# A minibinder against a putative structural protein of Halomonas pacifica

The target is a putative structural protein from Halomonas pacifica, possibly a single domain of it, and the binder has 94 residues. All structures here are modeled, and every effect on binding is a prediction drawn from them, not a measurement.

Target: MTVRLTWQDNNADETGHRVYRSTTPMNVASLPAPIAELGANVLAYDDTSAPADTTCYYRVAAVKDDVLAVSSESAINTGTGETVETDL

Starting design: STKTVYASGLVAAETEEEAEKKMEKKIEKVIKEFEDKGYEVEADITLAYAKQYKGGKIYPAVDATMFLTVTSDEPIEVPRNKGSDDMMNMKIQQ

Predicted complex (target, then binder):
Amino acid sequence: MTVRLTWQDNNADETGHRVYRSTTPMNVASLPAPIAELGANVLAYDDTSAPADTTCYYRVAAVKDDVLAVSSESAINTGTGETVETDL
Amino acid sequence: STKTVYASGLVAAETEEEAEKKMEKKIEKVIKEFEDKGYEVEADITLAYAKQYKGGKIYPAVDATMFLTVTSDEPIEVPRNKGSDDMMNMKIQQ
Repeated sequence: MTVRLTWQDNNADETGHRVYRSTTPMNVASLPAPIAELGANVLAYDDTSAPADTTCYYRVAAVKDDVLAVSSESAINTGTGETVETDL
Repeated sequence: STKTVYASGLVAAETEEEAEKKMEKKIEKVIKEFEDKGYEVEADITLAYAKQYKGGKIYPAVDATMFLTVTSDEPIEVPRNKGSDDMMNMKIQQ
């Protein structure tokens, strides 16, 4: 299944981006291995490997010198296409 | 009827205490919004602590994930809104 992520990076000096996916909510203090590592000017990613009929949780992070600016988490069910969230 | 609602946010501030208080207010606001519609709400909240690079500086940050169990005799409306002040704002779609 394909999930498209788009993001806005309000930092000016990042060196890259990382994309994270999990089938459970992710602890921002203990992120899993990224599913993608992307360049600084990249603001979109198509995840073509998302499992079918599954709620997937995503984060994107801007990276500078091993320091992250991490997004809040977003969730989508790949069977229905519904996002199942409200923002804090 | 009953729905489970997922809510997530991350906030950075000058101090960890300030970040915690800001996140607490955001959580209370969301819960109140559902309660003001007359829904019963039960919340399961997880906090995590991190550093967040923002505008060239490193700030303490609080991340919250919240699962709301919302119950009503009426149909339950869940607004999807994007009100984050984060330096990284992401949208997902299929």

The starting design holds the target largely by pairing backbones. Its first strand runs along the target's tail at T86 and L88, and the binder's helix covers that leucine. Its last strand pairs with target R4, T6 and Q8, while binder M88, M90 and I92 lie on a mostly nonpolar surface. Binder Y53 anchors a further patch between target D13 and V67. Each step modifies the baseline, the best design up to that point.

Step 1. Y6R replaces a first-strand tyrosine that lies against target Y57, E73, A75 and E85 and hydrogen-bonds to E73. Predicted binding is improved, and this becomes the baseline. The arginine keeps those neighbors, forms salt bridges with both glutamates and extends the backbone pairing to target V84. A long, positively charged side chain probably suits this acidic patch better than a neutral ring.

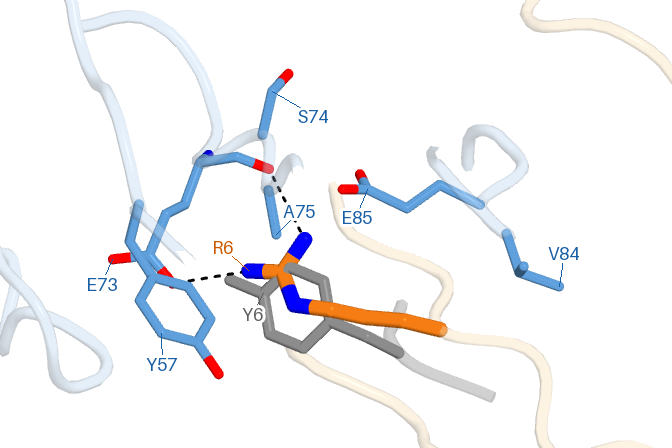
Y6R near target Y57, E73 and E85, with the old side chain gray, the new one orange and target residues blue. These views use one predicted model apiece and draw its polar contacts as dashes; the text counts only contacts that most of the models share.

Step 2. V5I/N81R/M87F alters a valine that grazes target V84 and T86, a loop asparagine resting on target D87, and a loop methionine touching target N10 and N11. The variant is superior by the score, and all three substitutions are carried forward. Binder I5 settles against target V84, while F87 makes only glancing contact. Binder R81 forms salt bridges with target E85 and D87 and hydrogen bonds with S72, E73 and S74. This network is a plausible source of the gain, though no substitution is tested alone.

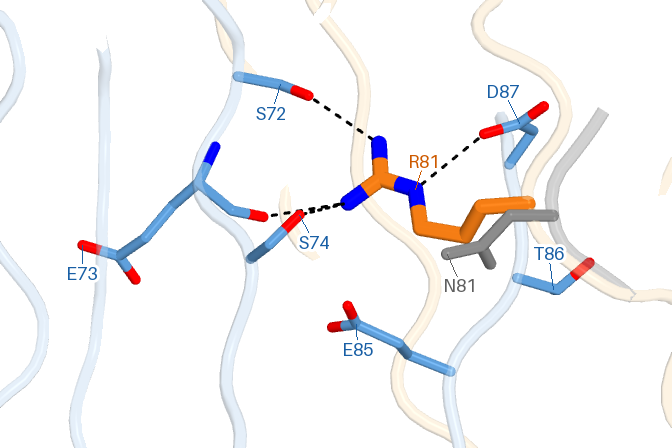
N81R with target S72, E73, S74, E85 and D87.

Step 3. R6K exchanges the arginine that bridges target E73 and E85. Predicted binding is essentially unchanged, so the baseline keeps arginine. Lysine retains the E73 salt bridge and the backbone pairing but loses E85. Positive charge near E73 seems to matter more than the second bridge.

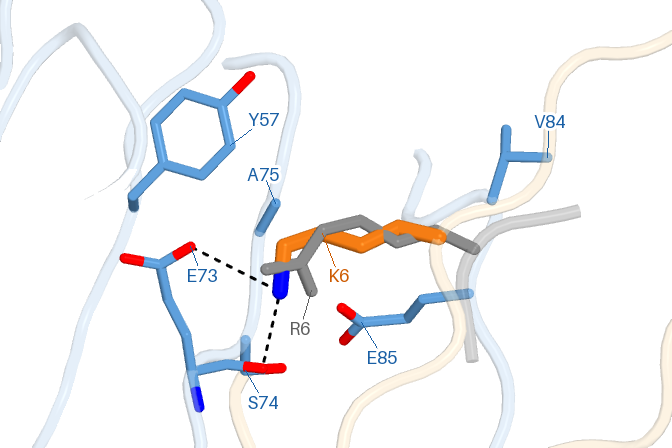
R6K with target Y57, E73 and E85.

Step 4. A7H/M88Y changes an alanine against target T86 and L88, and a methionine nestled among target W7, D9, V60, A61, A62, V70 and S71. By the score, the result is far inferior. Histidine keeps the alanine's partners and tyrosine adds hydrogen bonds, but binder R6 loses packing against target E73 and A75. Either ring may be awkward to accommodate.

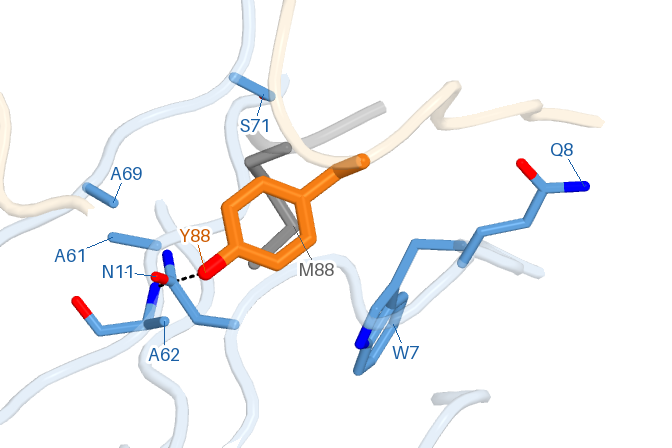
M88Y with target W7, Q8, A61, A62 and S71.

Step 5. D63W/S84D replaces an aspartate that touches target V28 and pairs with R59, and a serine that touches target D87 and hydrogen-bonds to the L88 backbone. Predicted binding is sharply reduced, and the model finds no reliable placement for the binder. Tryptophan cannot keep the salt bridge, and the new aspartate could repel target D87, but without a dependable structure both explanations are conjecture.

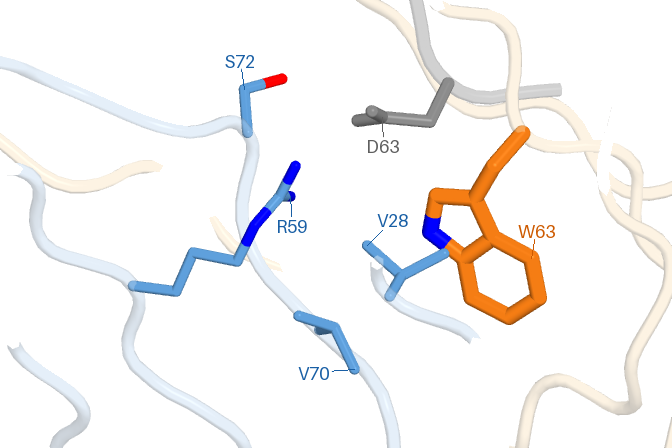
D63W with target V28, R59, V70 and S72.

Step 6. R6Y/S8I/M88Y changes the arginine at the acidic patch, a serine hydrogen-bonded to the backbone of target E73, and the methionine beside target W7. This combination is far inferior by the score. Binder Y6 touches only target P25, I8 lacks the serine's bond to E73, and Y88 no longer packs against W7. Several anchors suffer together, so the loss cannot be assigned to one.

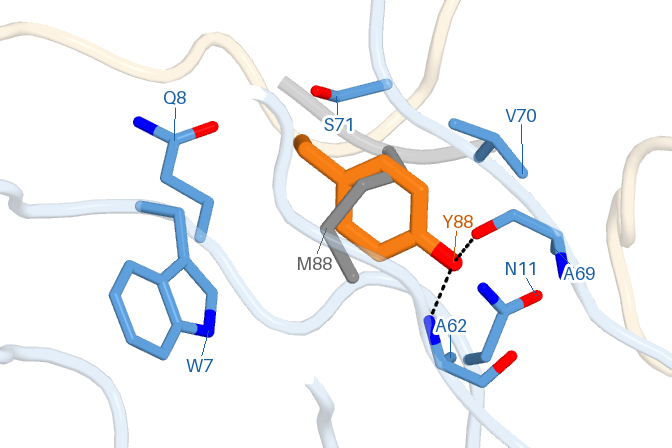
M88Y with target W7, A62, A69, V70 and S71.

Step 7. I5L/S8D/K91W involves the isoleucine on target V84, the serine bonded to target E73, and a lysine whose backbone pairs with target T6. Predicted binding falls steeply. Leucine scarcely reaches V84, while tryptophan keeps the pairing and spreads over target T6, W7 and Q8. Binder D8 loses the bond to E73 and sits close to both E73 and E85, making charge repulsion a likely contributor.

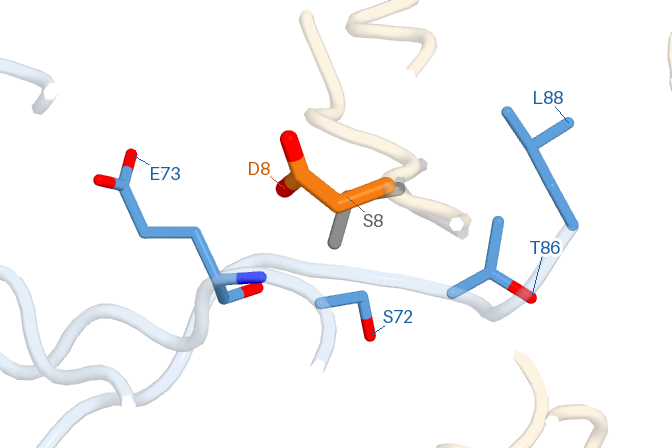
S8D with target S72, E73, T86 and L88.

Step 8. K26L/Q94E replaces a helix lysine that contacts and hydrogen-bonds to target L88, and the terminal glutamine, bonded to the backbone of target T78 and G81. The score places this variant far below the baseline. Neither new residue holds a steady contact, and the binder shifts on the target. Both new side chains lack hydrogen-bond donors, which may loosen these two attachments.

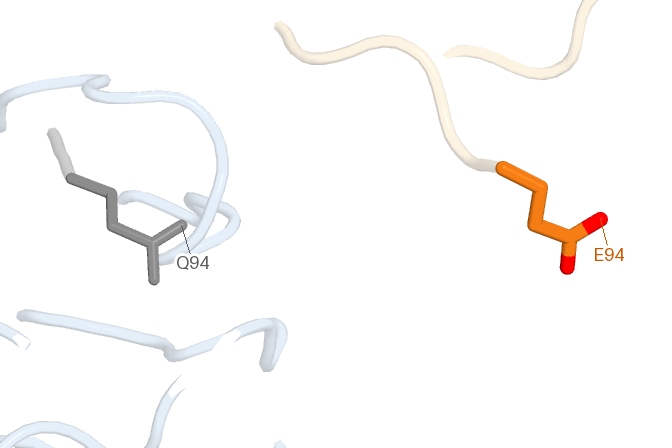
Q94E, with the old binder laid onto the new pose and no target residue near enough to draw.

Step 9. A7F enlarges the first-strand alanine that lies against target T86 and L88. Predicted binding is reduced. Phenylalanine packs only against L88, and binder P79 and R81 lose hydrogen bonds to target T86 and S72, respectively. The ring probably crowds the place where the binder's strand and loop enclose the target's tail, as the histidine of step 4 may also do.

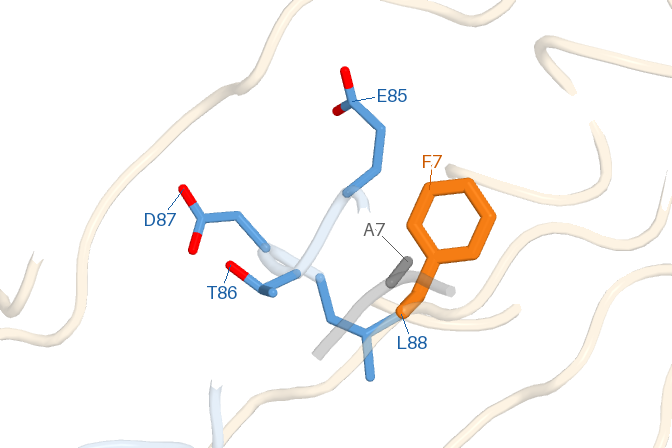
A7F with target E85, T86, D87 and L88.

Step 10. K51E/D85E changes a lysine that only brushes target L68, and a loop aspartate hydrogen-bonded to both the side chain and backbone of target S72. The pair is inferior by the score. Binder E51 remains peripheral, while binder E85 leaves S72 and just grazes target N10. The extra methylene may spoil a close polar fit, although the charge reversal at position 51 could also count.

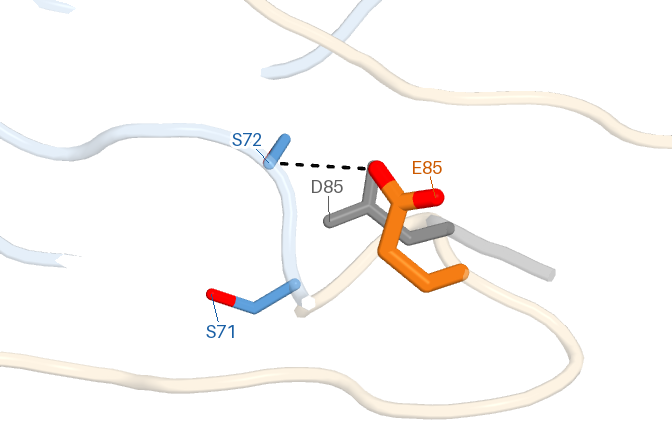
D85E with target S71 and S72.

Step 11. R6F/Q52I replaces the arginine bridging target E73 and E85, and a glutamine that lies on target A69 and bonds to the V70 backbone. Predicted binding is reduced. Phenylalanine keeps the packing and backbone pairing but cannot form salt bridges, and isoleucine makes only faint contact. Nonpolar bulk appears a poor exchange for these polar interactions.

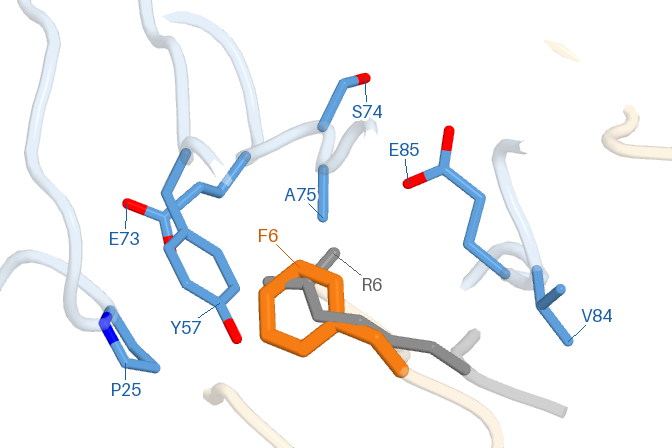
R6F with target P25, Y57, E73 and E85.

Step 12. I5A/L10M/N89G alters the isoleucine on target V84, a leucine on target S72, and an asparagine whose backbone pairs with target Q8. The design is far inferior by the score. Methionine keeps the S72 contact, but alanine has no steady partner and glycine loses the pairing with Q8. Less packing in one binder strand and more flexibility in another may weaken both seams.

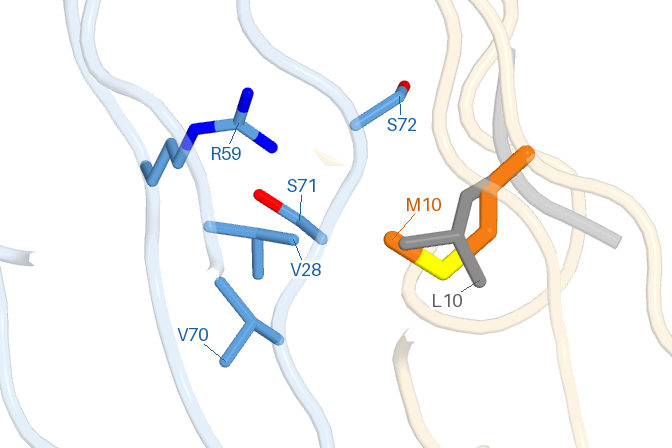
L10M with target V28, R59, V70 and S72.

Step 13. I5V/F87Y/I92E changes the isoleucine on target V84, a phenylalanine at the margin near target N10, and an isoleucine set among target L5, Y58, S74, A75 and I76. Predicted binding is greatly reduced. Valine loses V84, tyrosine stays marginal, and glutamate retains only I76. The likeliest cost, though not isolated, is placing a charge in a largely nonpolar site.

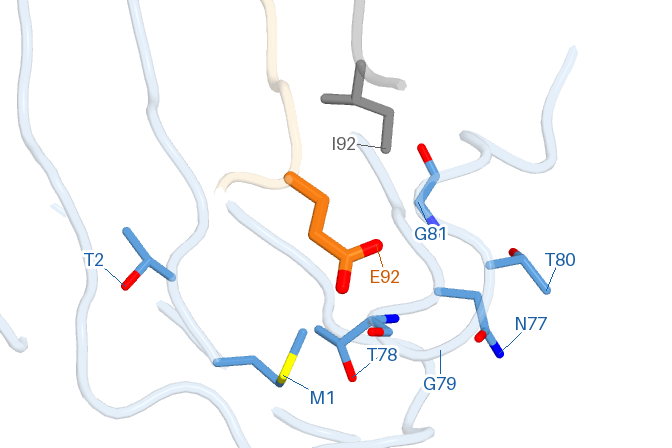
I92E, with the old binder laid onto the new pose, near target M1, T2, N77, T78 and G81.

Step 14. S8E replaces the serine that bonds to the backbone of target E73 and pairs with T86 and L88. It proves far inferior by the score. Glutamate keeps these bonds and even gains a salt bridge with target R59, but binder R6 loses its packing and backbone hydrogen bond with E73. Since isoleucine and aspartate also appear in poor variants, this site probably needs a small, neutral, polar side chain.

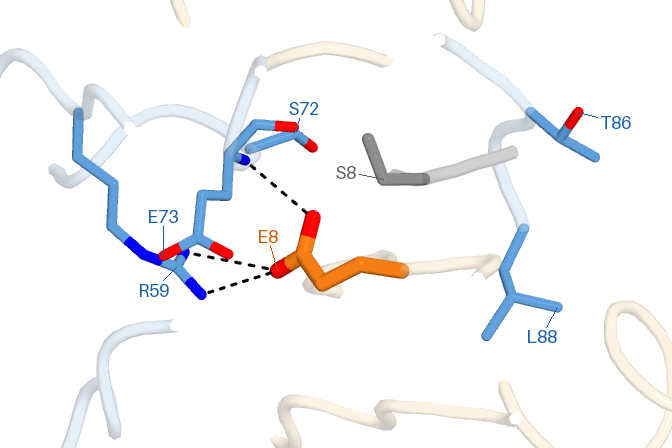
S8E with target R59, S72, E73 and T86.

Step 15. G9V/K26R/M88R changes a glycine that skims target S72 and L88, the helix lysine on target L88, and the methionine beside target W7. Predicted binding drops sharply. Valine adds no firm contact, and binder R26 keeps the hydrogen bond to L88 but not the packing. Binder R88 loses target A61, V70 and S71, among others. This mostly nonpolar pocket may fit methionine better than a larger, charged residue.

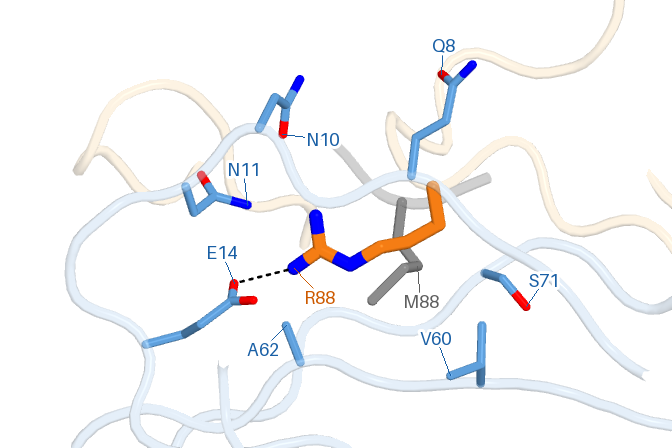
M88R with target Q8, V60, A62 and S71.

Step 16. D44E/I45T alters two residues in the binder's second strand, neither in steady contact with the target. Predicted binding is improved, and both substitutions enter the baseline. The new residues also stay clear of the target. Elsewhere, binder Q52 gains packing on target V70 while a few contacts lapse, including the salt bridge from binder R81 to target E85. The contacts do not explain the gain.

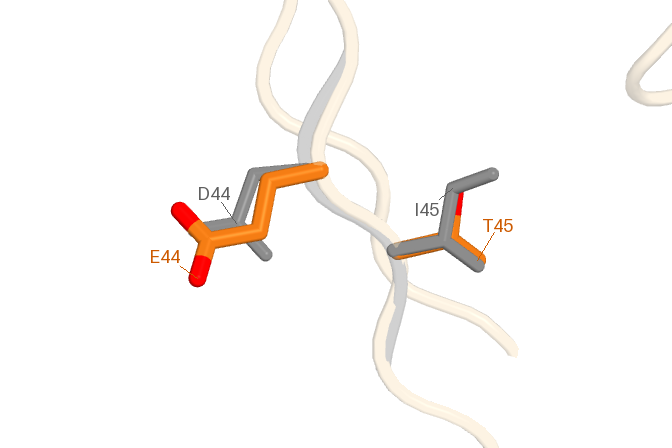
D44E/I45T, with no target residue near enough to draw.

Step 17. R6Y/M88F replaces the arginine paired with target E73 and E85 and the methionine in the W7 pocket. The variant is inferior by the score. Tyrosine hydrogen-bonds to E73 but lacks the salt bridges and backbone pairing, binder S8 comes unpaired from the target's tail, and phenylalanine makes no steady contact. The loss agrees with step 1, although the vacated pocket may contribute too.

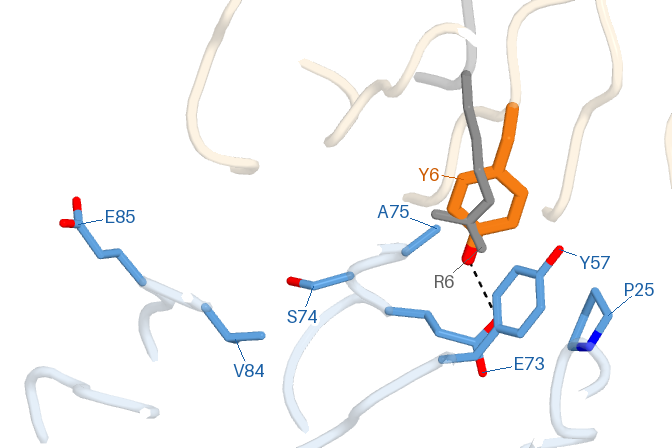
R6Y with target Y57, E73, A75 and E85.

The best design overall is that of step 16, carrying V5I/Y6R/D44E/I45T/N81R/M87F. It is far superior to the start by the score, and its interface is predicted with confidence.

Final design: STKTIRASGLVAAETEEEAEKKMEKKIEKVIKEFEDKGYEVEAETTLAYAKQYKGGKIYPAVDATMFLTVTSDEPIEVPRRKGSDDFMNMKIQQ

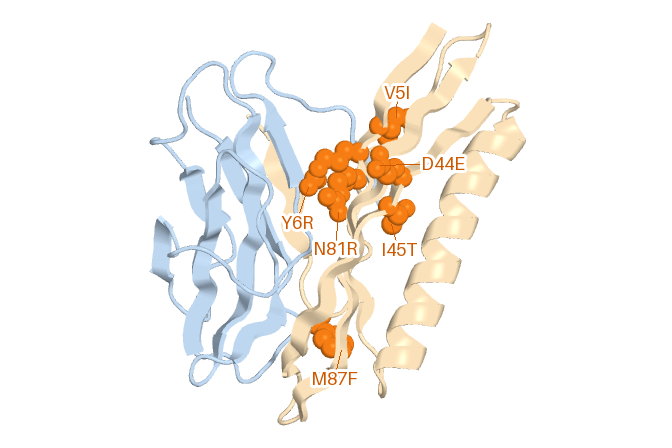
The final complex, with the target pale blue, the binder pale orange and the side chains that differ from the start as orange spheres.

The predictions favor a binder that pairs its strands with both ends of the target, R4 to Q8 and V84 to L88, and brings positive charge to the acidic patch of target E73, E85 and D87. Arginine or lysine serves at binder position 6, and arginine at 81 belongs to an improved combination. Next to position 6, small residues are preferred: alanine at 7 and serine at 8.

The nonpolar surface around target L5, W7, V60 and I76 appears to suit the binder's M88, M90 and I92, while binder I5 covers target V84 and Y53 holds the patch around target V67. The binder's polar anchors K26, Q52, D63, S84, D85 and Q94 seem worth keeping, though each is changed only alongside other substitutions. The models argue against bulk at binder position 7, acidic residues at 8 and loss of the charge at 6, and, less directly, against rings or charge at 88, charge at 92 and glycine at 89.